Mutating an antibody Fv against a sponge glycosyl transferase family 28 protein

Target sequence: MSKKSVLVVVGTTKFEDLIKAVSEKRFQKLLFSKGYTHLNIQIGHGEYTPANSESGSGREEGLIVDWFRFKPTLASDMTEASLIISHGGSGTIFESLSLRKALIVVINETLMNNHQTELASRLAKDGHLVYTFSKSLYETIETLDPGTLKPYEQGQPSLFADHLDKLMGFNGDKTD

Starting Fv: VH: EVQLVESGGGLVQPKGSLKLSCAASGFTFSFSLMNWVRQAPGKGLEWVARIVNELNGLVTYYADSVKDRFTISRDDSQSMLYLQMNNLKTEDTAMYYCVRNPFKYWGQGTSVTVSS VL: DIQMTQSPASLSASVGETVTITCRASGNIKNYLAWFQQKQGKSPQLLVYNANILADGVPSRFSGSGSGTQYSLKINSLQPEDFGSYYCQHYSTLPITFGGGTKLEIK

This is the structural model for those sequences.
Amino acid sequence: MSKKSVLVVVGTTKFEDLIKAVSEKRFQKLLFSKGYTHLNIQIGHGEYTPANSESGSGREEGLIVDWFRFKPTLASDMTEASLIISHGGSGTIFESLSLRKALIVVINETLMNNHQTELASRLAKDGHLVYTFSKSLYETIETLDPGTLKPYEQGQPSLFADHLDKLMGFNGDKTD
Amino acid sequence: EVQLVESGGGLVQPKGSLKLSCAASGFTFSFSLMNWVRQAPGKGLEWVARIVNELNGLVTYYADSVKDRFTISRDDSQSMLYLQMNNLKTEDTAMYYCVRNPFKYWGQGTSVTVSS
Amino acid sequence: DIQMTQSPASLSASVGETVTITCRASGNIKNYLAWFQQKQGKSPQLLVYNANILADGVPSRFSGSGSGTQYSLKINSLQPEDFGSYYCQHYSTLPITFGGGTKLEIK
């Protein structure tokens, strides 16, 4: 089975609910049943650290699970990923869509306000990504298929221009 | 246990209308992607329509054969999926199935007959 | 739109035999392919998804294989309960389409 990885990105944030959700045995078994071979988890400033899969080291019977806090760049991890699960930092969204990656944005209700979720909501409405909550991430993965996601075209200037204006006017979010 | 129960099928004349319902239980319906699939008597399976969840804009998709005649909708508070079928044709005669993504969970179907 | 061409349309085999049903896609579906069994008067039941992953509760005598545009369902050591219709389905893009079906009759 060729490598098929999932990358979880939280940037410099603390997103314990997401990290706990992706660390659950039942979630990792779901990813494995969907054909994924690797799960790479950025925990950022989080205190919760993932355990390896109950399938031992996540090798021949299970998902290979690694975690880290920060890297100088995530560029190679994002290029390698087949699926990106993100806290919704604007940089992560734009890079994921530019690489034409399947993208799930998980709303962090403790840190986000209306301005930070507005981009993800608009892109989801256009079918370019899926956004959800930590408590519904399992069902989101269970129901996801490639036929419901449309490639993002970088020639959509009104949406892109609106986002840039908000970043310049609101001191931007602190992610990536 | 996931359950999907269709209702509302019956005999209807050409150019008539019919509304199908699907009651869902055993899963969080409001986060699901839902479909209708049909099967004409003695024939194969045909995907008809899909609706995504409200968080992702309730976007709908239709097969060309039913576009502009059928409307898929959902009521998340009641865990109900609907298919409004207008301007019915004899070729719409089929068993209609309610199906959740992934296509592991199917209802038992409800029969629609379009005949003069 | 991607079309699925399924063969054979009908197949007759004895208990204990091994049979293979094939599907050809009109374009690359990247292993986003499922197989279904439908017994007369019943709704379809998922057998295989992602081309080669067996659904929970499906006997190990069923297996899927293939890639790109060519896919197969293999049934080893046929049992009396295996008769019925079989359909392939792609879900790589919309519209989702099904193969024309294979009616498997067991003598």

The target is a glycosyl transferase family 28 C-terminal domain-containing protein from Heteroscleromorpha. The site includes a strand at Val130 to Thr132, a partly helical stretch from Ser136 to Thr148, and a helix end at Ser33 and Lys34. Binder residues carry a VH or VL label and are numbered sequentially along each chain; unlabelled residues are the target's. All structures and binding effects here are computed, not measured in a lab.

Trial 1, VL Tyr32Phe, gives about the same predicted binding as the starting design, which remains the running best. Either ring rests on Pro146, and VH Tyr61 picks up a hydrogen bond to the Thr148 backbone. The hydroxyl of VL Tyr32 appears to add little.

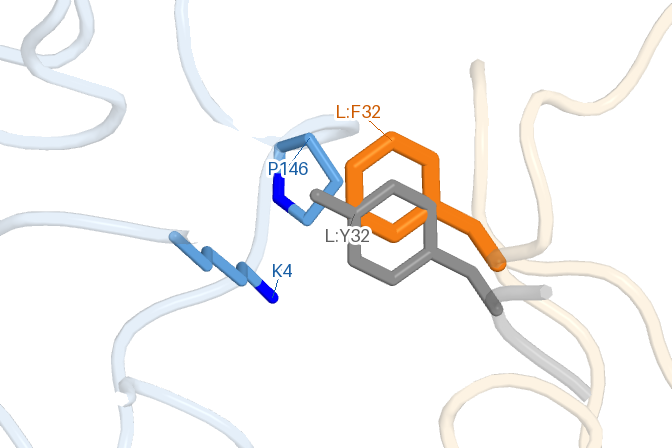
VL Tyr32Phe near Lys4 and Pro146, with the old side chain gray, the new one orange and target residues blue. Each close-up shows one of several predicted models, with close polar atoms joined by dashes; the text follows the consensus of the predictions, so the two can differ.

In trial 2, the VH Leu55Glu/VL Tyr32Trp variant, predicted recognition of the target is far poorer, with no reliable binding pose. VH Leu55 normally lies against Tyr131, Thr132 and Phe133, a largely aromatic surface where burying a carboxylate is probably costly. Tryptophan may also be too large beside Pro146, but the two effects can't be separated.

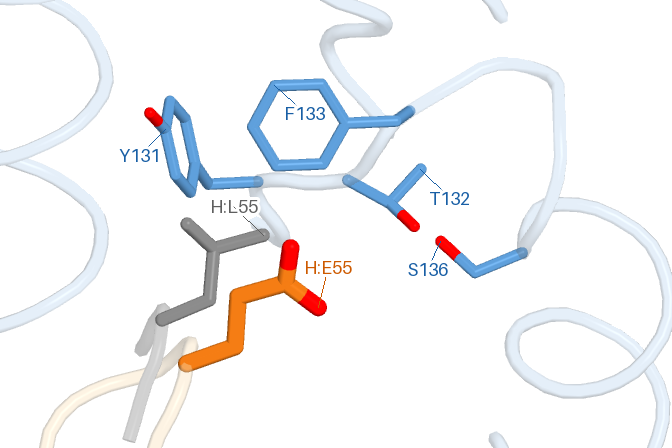
VH Leu55Glu with Tyr131, Thr132, Phe133 and Ser136.

If the binder acquires VH Thr28Ser/VH Arg50Asp/VH Val59Leu, as in trial 3, the complex is expected to be far less stable. Its geometry becomes uncertain, leaving only the old contacts to reason from. VH Thr28 and VH Val59 just graze Glu139 and Lys125, respectively, whereas VH Arg50 forms a salt bridge with Asp145. Replacing that attraction with two negative charges is the likeliest problem.

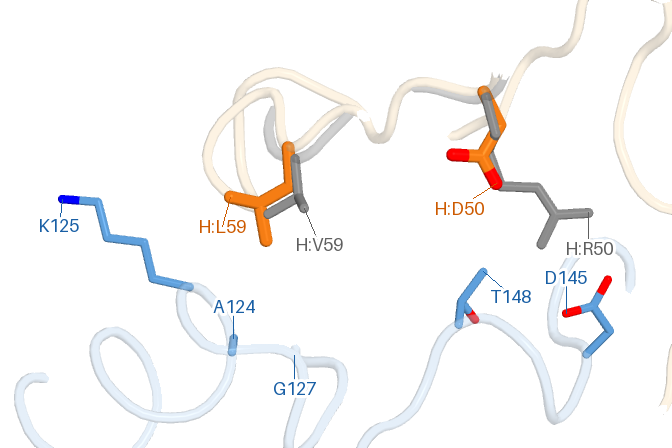
VH Arg50Asp and VH Val59Leu laid onto the earlier design's pose, with Lys125, Asp145 and Thr148.

Trial 4, VH Leu33Lys/VH Arg50Phe/VH Asn101Thr, produces much looser predicted binding than the running best, and the Fv can't be placed with confidence. Phenylalanine cannot form the Asp145 salt bridge, and threonine may not reproduce the hydrogen bonds from VH Asn101 to Asp145 and the Thr143 backbone. Lysine also introduces a charge where VH Leu33 lightly touches Thr143 and Thr148.

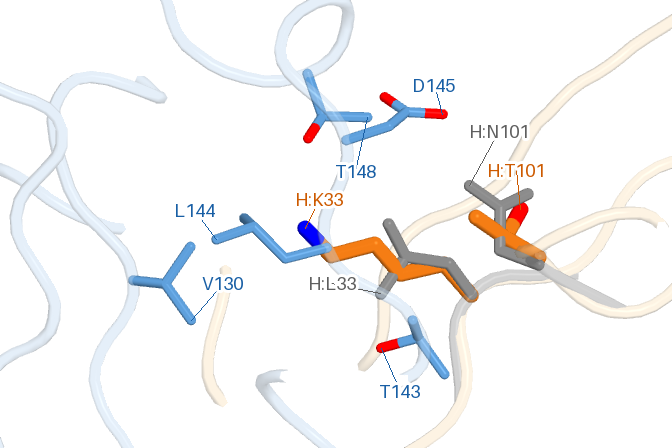
VH Asn101Thr and VH Leu33Lys laid onto the earlier design's pose, with Thr143, Asp145 and Thr148.

With VH Pro102Ile/VL Tyr91Trp in trial 5, modelled recognition is far poorer and no dependable pose emerges. VH Pro102 originally sits against Glu142, while VL Tyr91 skims Asp145, Pro146 and Gly147. Losing proline could loosen CDR-H3, and the larger indole could crowd the target backbone.

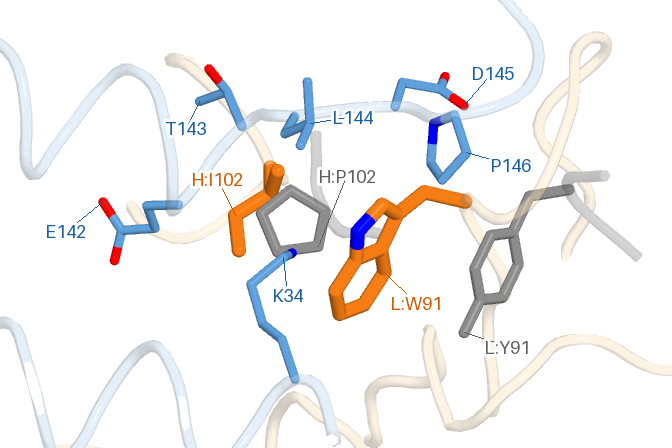
VH Pro102Ile and VL Tyr91Trp with Lys34 and Glu142 through Pro146.

Given VH Arg50Phe/VL Leu94Pro in trial 6, the complex is predicted to be far less stable, with its arrangement unresolved. Again Asp145 loses its positive partner. Proline also restricts the CDR-L3 backbone where VL Leu94 meets Gly147, so the arginine can't take all the blame.

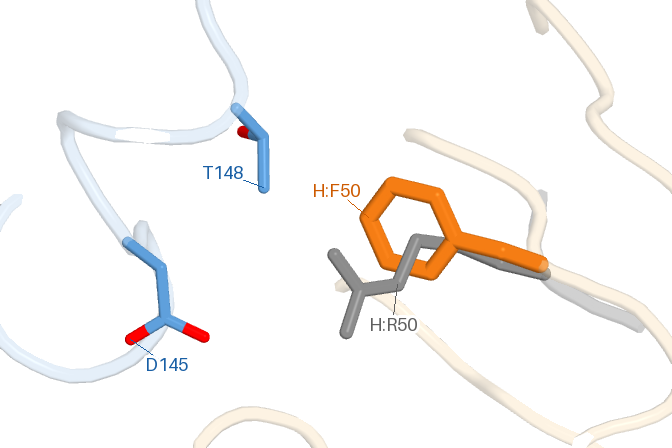
VH Arg50Phe with Asp145 and Thr148.

Trial 7, VH Arg100Lys/VH Asn101Arg/VL Tyr49His, produces much looser computed binding and no trustworthy pose. Lysine keeps the charge of VH Arg100 but may miss its salt bridge with Glu142. Arginine is probably too long for the place VH Asn101 occupies by Thr143 and Asp145, and histidine may fall short of the Ser33 backbone that VL Tyr49 bonds to.

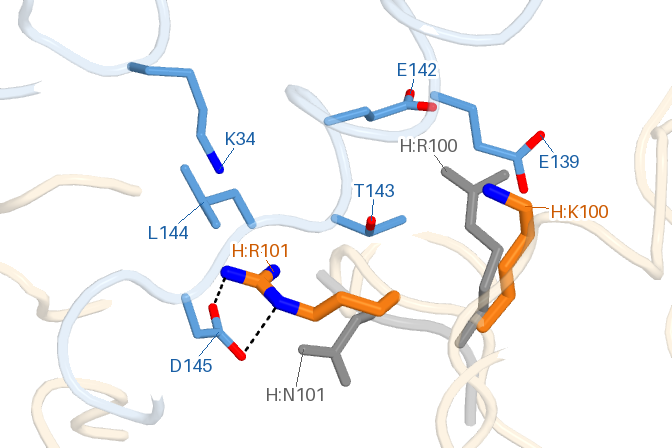
VH Asn101Arg and VH Arg100Lys with Glu139, Glu142, Thr143 and Asp145.

In trial 8, the VL Thr93Gly variant, predicted recognition is far better, and this becomes the running best. The threonine only brushes Gly147, but glycine forms a backbone-to-backbone hydrogen bond with it. Dropping the branched side chain plausibly lets the loop turn or approach more closely. Elsewhere, VH Leu33 and VH Asn101 gain backbone hydrogen bonds to Thr143, and VH Arg50 gains a hydrogen bond to Thr148. VH Pro102 stops packing against Glu142, as does VL Tyr49 against Ser33.

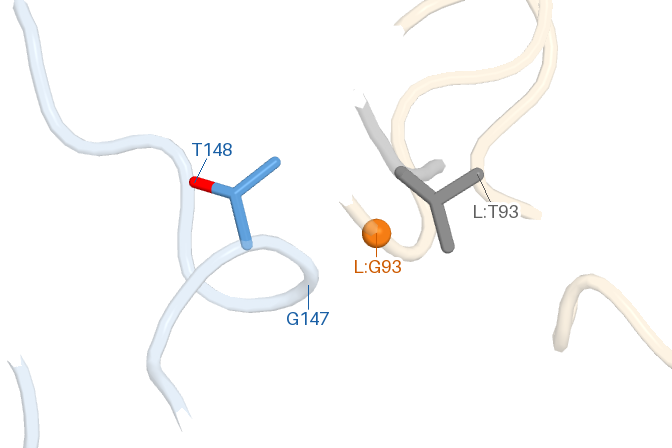
VL Thr93Gly with Gly147 and Thr148.

If that design takes on VH Tyr105Phe/VL Ser92Thr, as in trial 9, the complex is expected to be far less stable, and it has no reliable pose. The contacts don't explain this, since VH Tyr105 hardly reaches Glu142 and VL Ser92 only grazes Gly147 and Thr148. An effect on loop shape is possible.

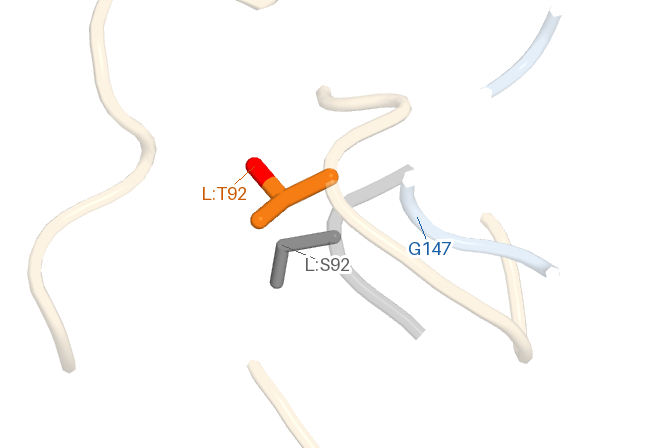
VL Ser92Thr with Gly147.

Trial 10, VL Tyr32Ser, produces looser predicted binding than the running best. The tyrosine covers Pro146 and Gly147, while serine keeps no consistent contact. Aromatic faces pack well against proline, and since phenylalanine is tolerated in trial 1, the ring seems to be what matters.

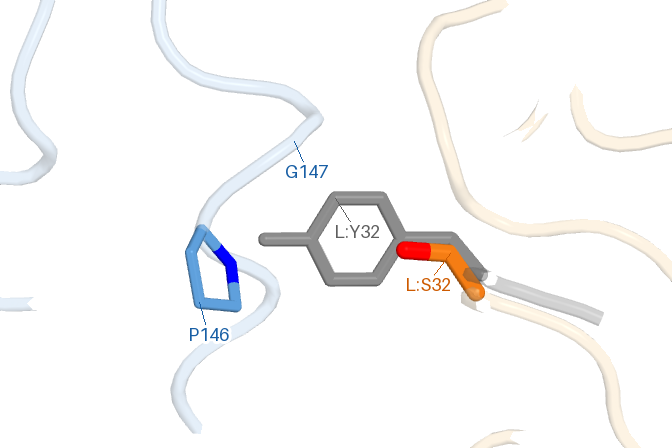
VL Tyr32Ser with Pro146 and Gly147.

For VH Arg50Lys/VH Asn101Asp/VL Asn50Gly in trial 11, modelled recognition is far poorer and the Fv's placement is uncertain. Lysine may be unable to engage both Asp145 and Thr148 as arginine does. Aspartate puts a negative charge where asparagine hydrogen-bonds to Asp145, and glycine removes the side chain from a residue that bonds to the Lys34 backbone. Any of these could contribute.

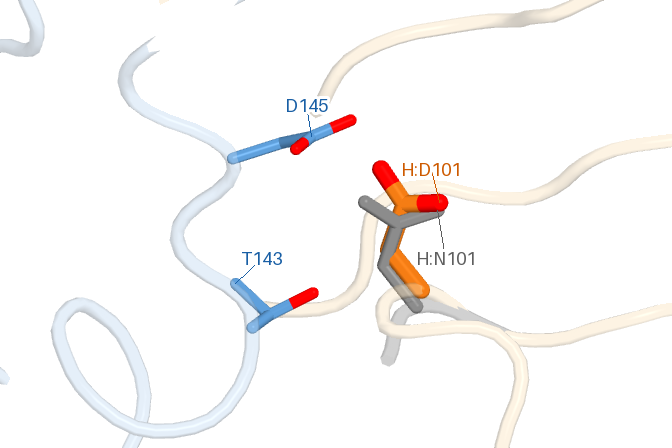
VH Asn101Asp laid onto the earlier design's pose, with Thr143 and Asp145.

Once the binder acquires VH Leu33Ile/VL Lys30Arg/VL Tyr91Ser in trial 12, the complex is predicted to be more stable, and all three mutations join the running best. VH Ile33 keeps the backbone hydrogen bond to Thr143 and adds packing against it. VL Arg30 hydrogen-bonds to the Gly147 backbone, where lysine has no lasting contact. VL Ser91 trades the tyrosine's packing on Asp145 for a hydrogen bond, while VH Asn101 loses its own bond to that carboxylate. Each mutation looks useful, but none is tested alone.

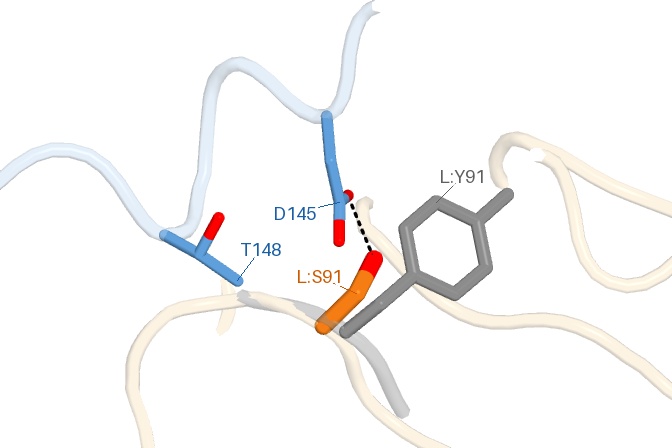
VL Tyr91Ser with Asp145 and Thr148.

Trial 13, VL Ile96Leu, produces roughly equivalent predicted binding and isn't kept. Both isomers make only glancing contact with Asp145 and Thr148, so moving the branch point probably changes little.

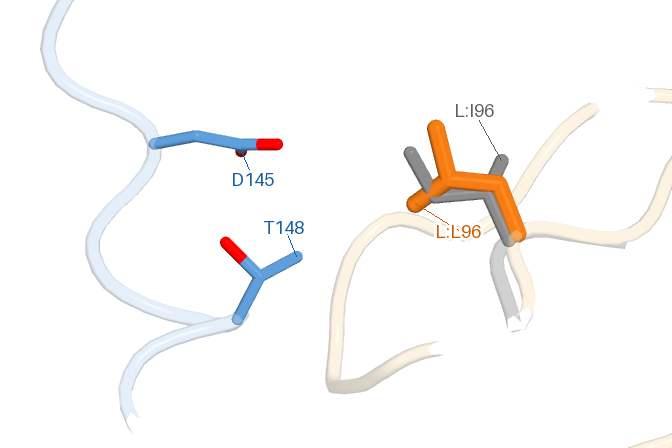
VL Ile96Leu with Asp145 and Thr148.

In trial 14, the VL Tyr49Ser variant, computed recognition is essentially intact, and the running best keeps its tyrosine. This framework position loses its hydrogen bond to the Ser33 backbone. Meanwhile VL Ile53 settles against Gly35, and VH Pro102 replaces VH Asn101 in packing against Thr143. Either the lost bond is worth little or these shifts compensate.

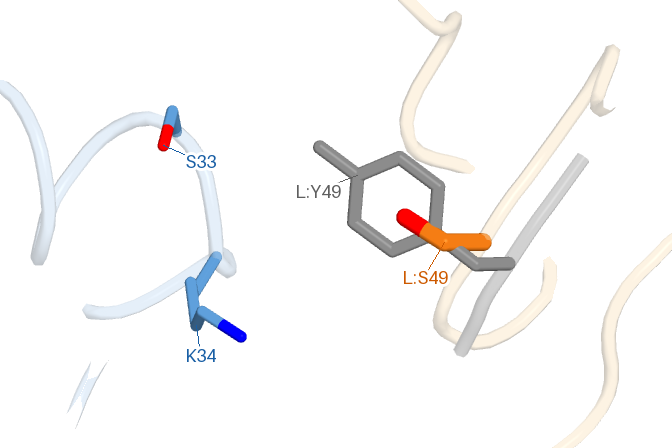
VL Tyr49Ser with Ser33 and Lys34.

With VL Gly93Thr in trial 15, the complex is expected to be less stable, so glycine stays. Restoring threonine removes the backbone hydrogen bond with Gly147 and leaves only faint contact with Gly147 and Thr148. The reversal supports the reading of trial 8 in a different background.

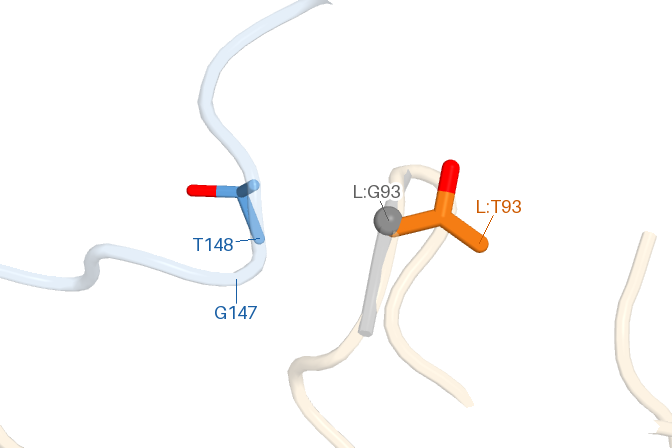
VL Gly93Thr with Gly147 and Thr148.

Trial 16, VH Phe31Leu/VL Leu94Tyr, produces tighter predicted binding and becomes the running best. Both positions keep their partners: VH Leu31 lies against Ser136 and Glu139, and VL Tyr94 against Thr148. Packing on Thr143 passes from VH Asn101 to VH Pro102, but that also happens without benefit in trial 14. A better fit of shapes is possible, though the contacts don't reveal why the pair helps or which mutation matters.

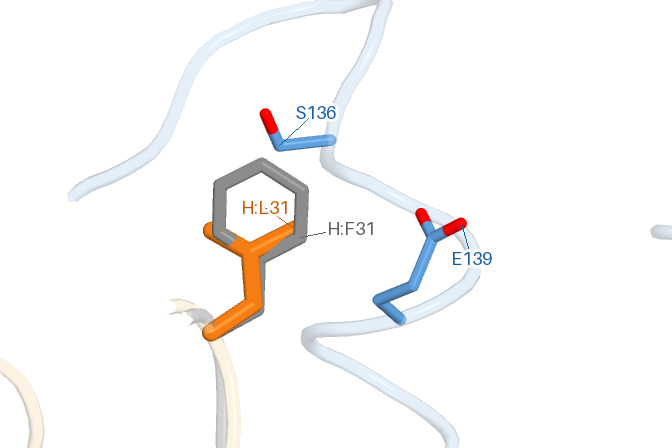
VH Phe31Leu with Ser136 and Glu139.

In trial 17, the VH Leu31His/VL Tyr32Gln variant, predicted recognition is far poorer, with no convincing pose. Glutamine removes the ring over Pro146 and Gly147, which trial 10 suggests is costly. The more polar histidine may also fit less well than leucine against Ser136 and Glu139.

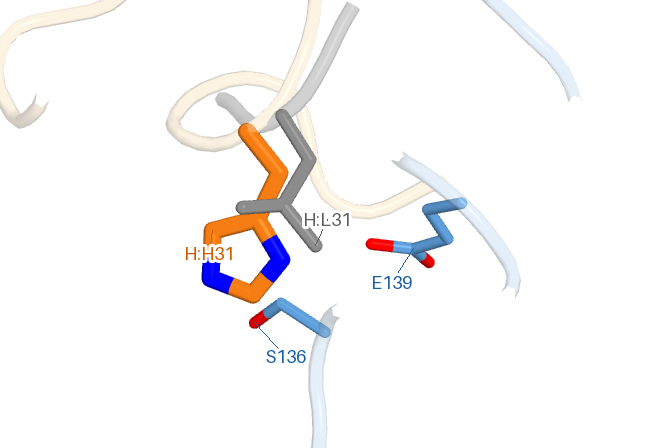
VH Leu31His with Ser136 and Glu139.

The best design overall comes from trial 16 and carries VH Phe31Leu/VH Leu33Ile/VL Lys30Arg/VL Tyr91Ser/VL Thr93Gly/VL Leu94Tyr. It is predicted to bind far better than the starting Fv, with a confidently modelled interface. In that model VH Asn101, rather than VL Ser91, again hydrogen-bonds to Asp145, so the serine's direct role is uncertain.

Final Fv: VH: EVQLVESGGGLVQPKGSLKLSCAASGFTFSLSIMNWVRQAPGKGLEWVARIVNELNGLVTYYADSVKDRFTISRDDSQSMLYLQMNNLKTEDTAMYYCVRNPFKYWGQGTSVTVSS VL: DIQMTQSPASLSASVGETVTITCRASGNIRNYLAWFQQKQGKSPQLLVYNANILADGVPSRFSGSGSGTQYSLKINSLQPEDFGSYYCQHSSGYPITFGGGTKLEIK

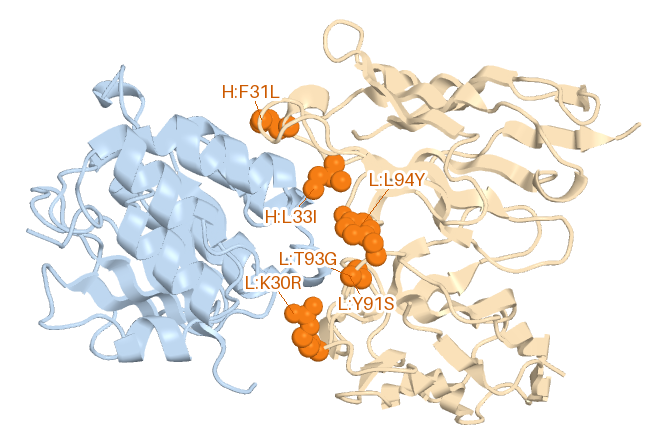
The whole final complex, with the target pale blue, the binder pale orange and side chains that differ from the start as orange spheres.

The predictions favor a binder that closely follows the target from Glu142 to Thr148. That means arginines at VH 50 and VH 100 for Asp145 and Glu142, a compact neutral amide at VH 101, and VH Ile33 and VH Pro102 against Thr143. Beside this, a hydrophobic VH Leu55 and a hydrogen-bonding VH Asn56 hold the strand around Tyr131. These preferences rest on contacts and combined mutations, as do those for leucine at VH 31, arginine at VL 30, serine at VL 91 and tyrosine at VL 94.

Single mutations give the firmest guidance: glycine at VL 93 to pair with the Gly147 backbone, and a tyrosine or phenylalanine ring at VL 32 over Pro146. VL 49 tolerates serine and VL 96 tolerates leucine. The predictions argue against threonine at VL 93 and against losing the VL 32 ring. More tentatively, they disfavor replacing VH Arg50, adding bulk around Asp145, or placing acidic side chains against Asp145 or the aromatic patch at Tyr131 and Phe133.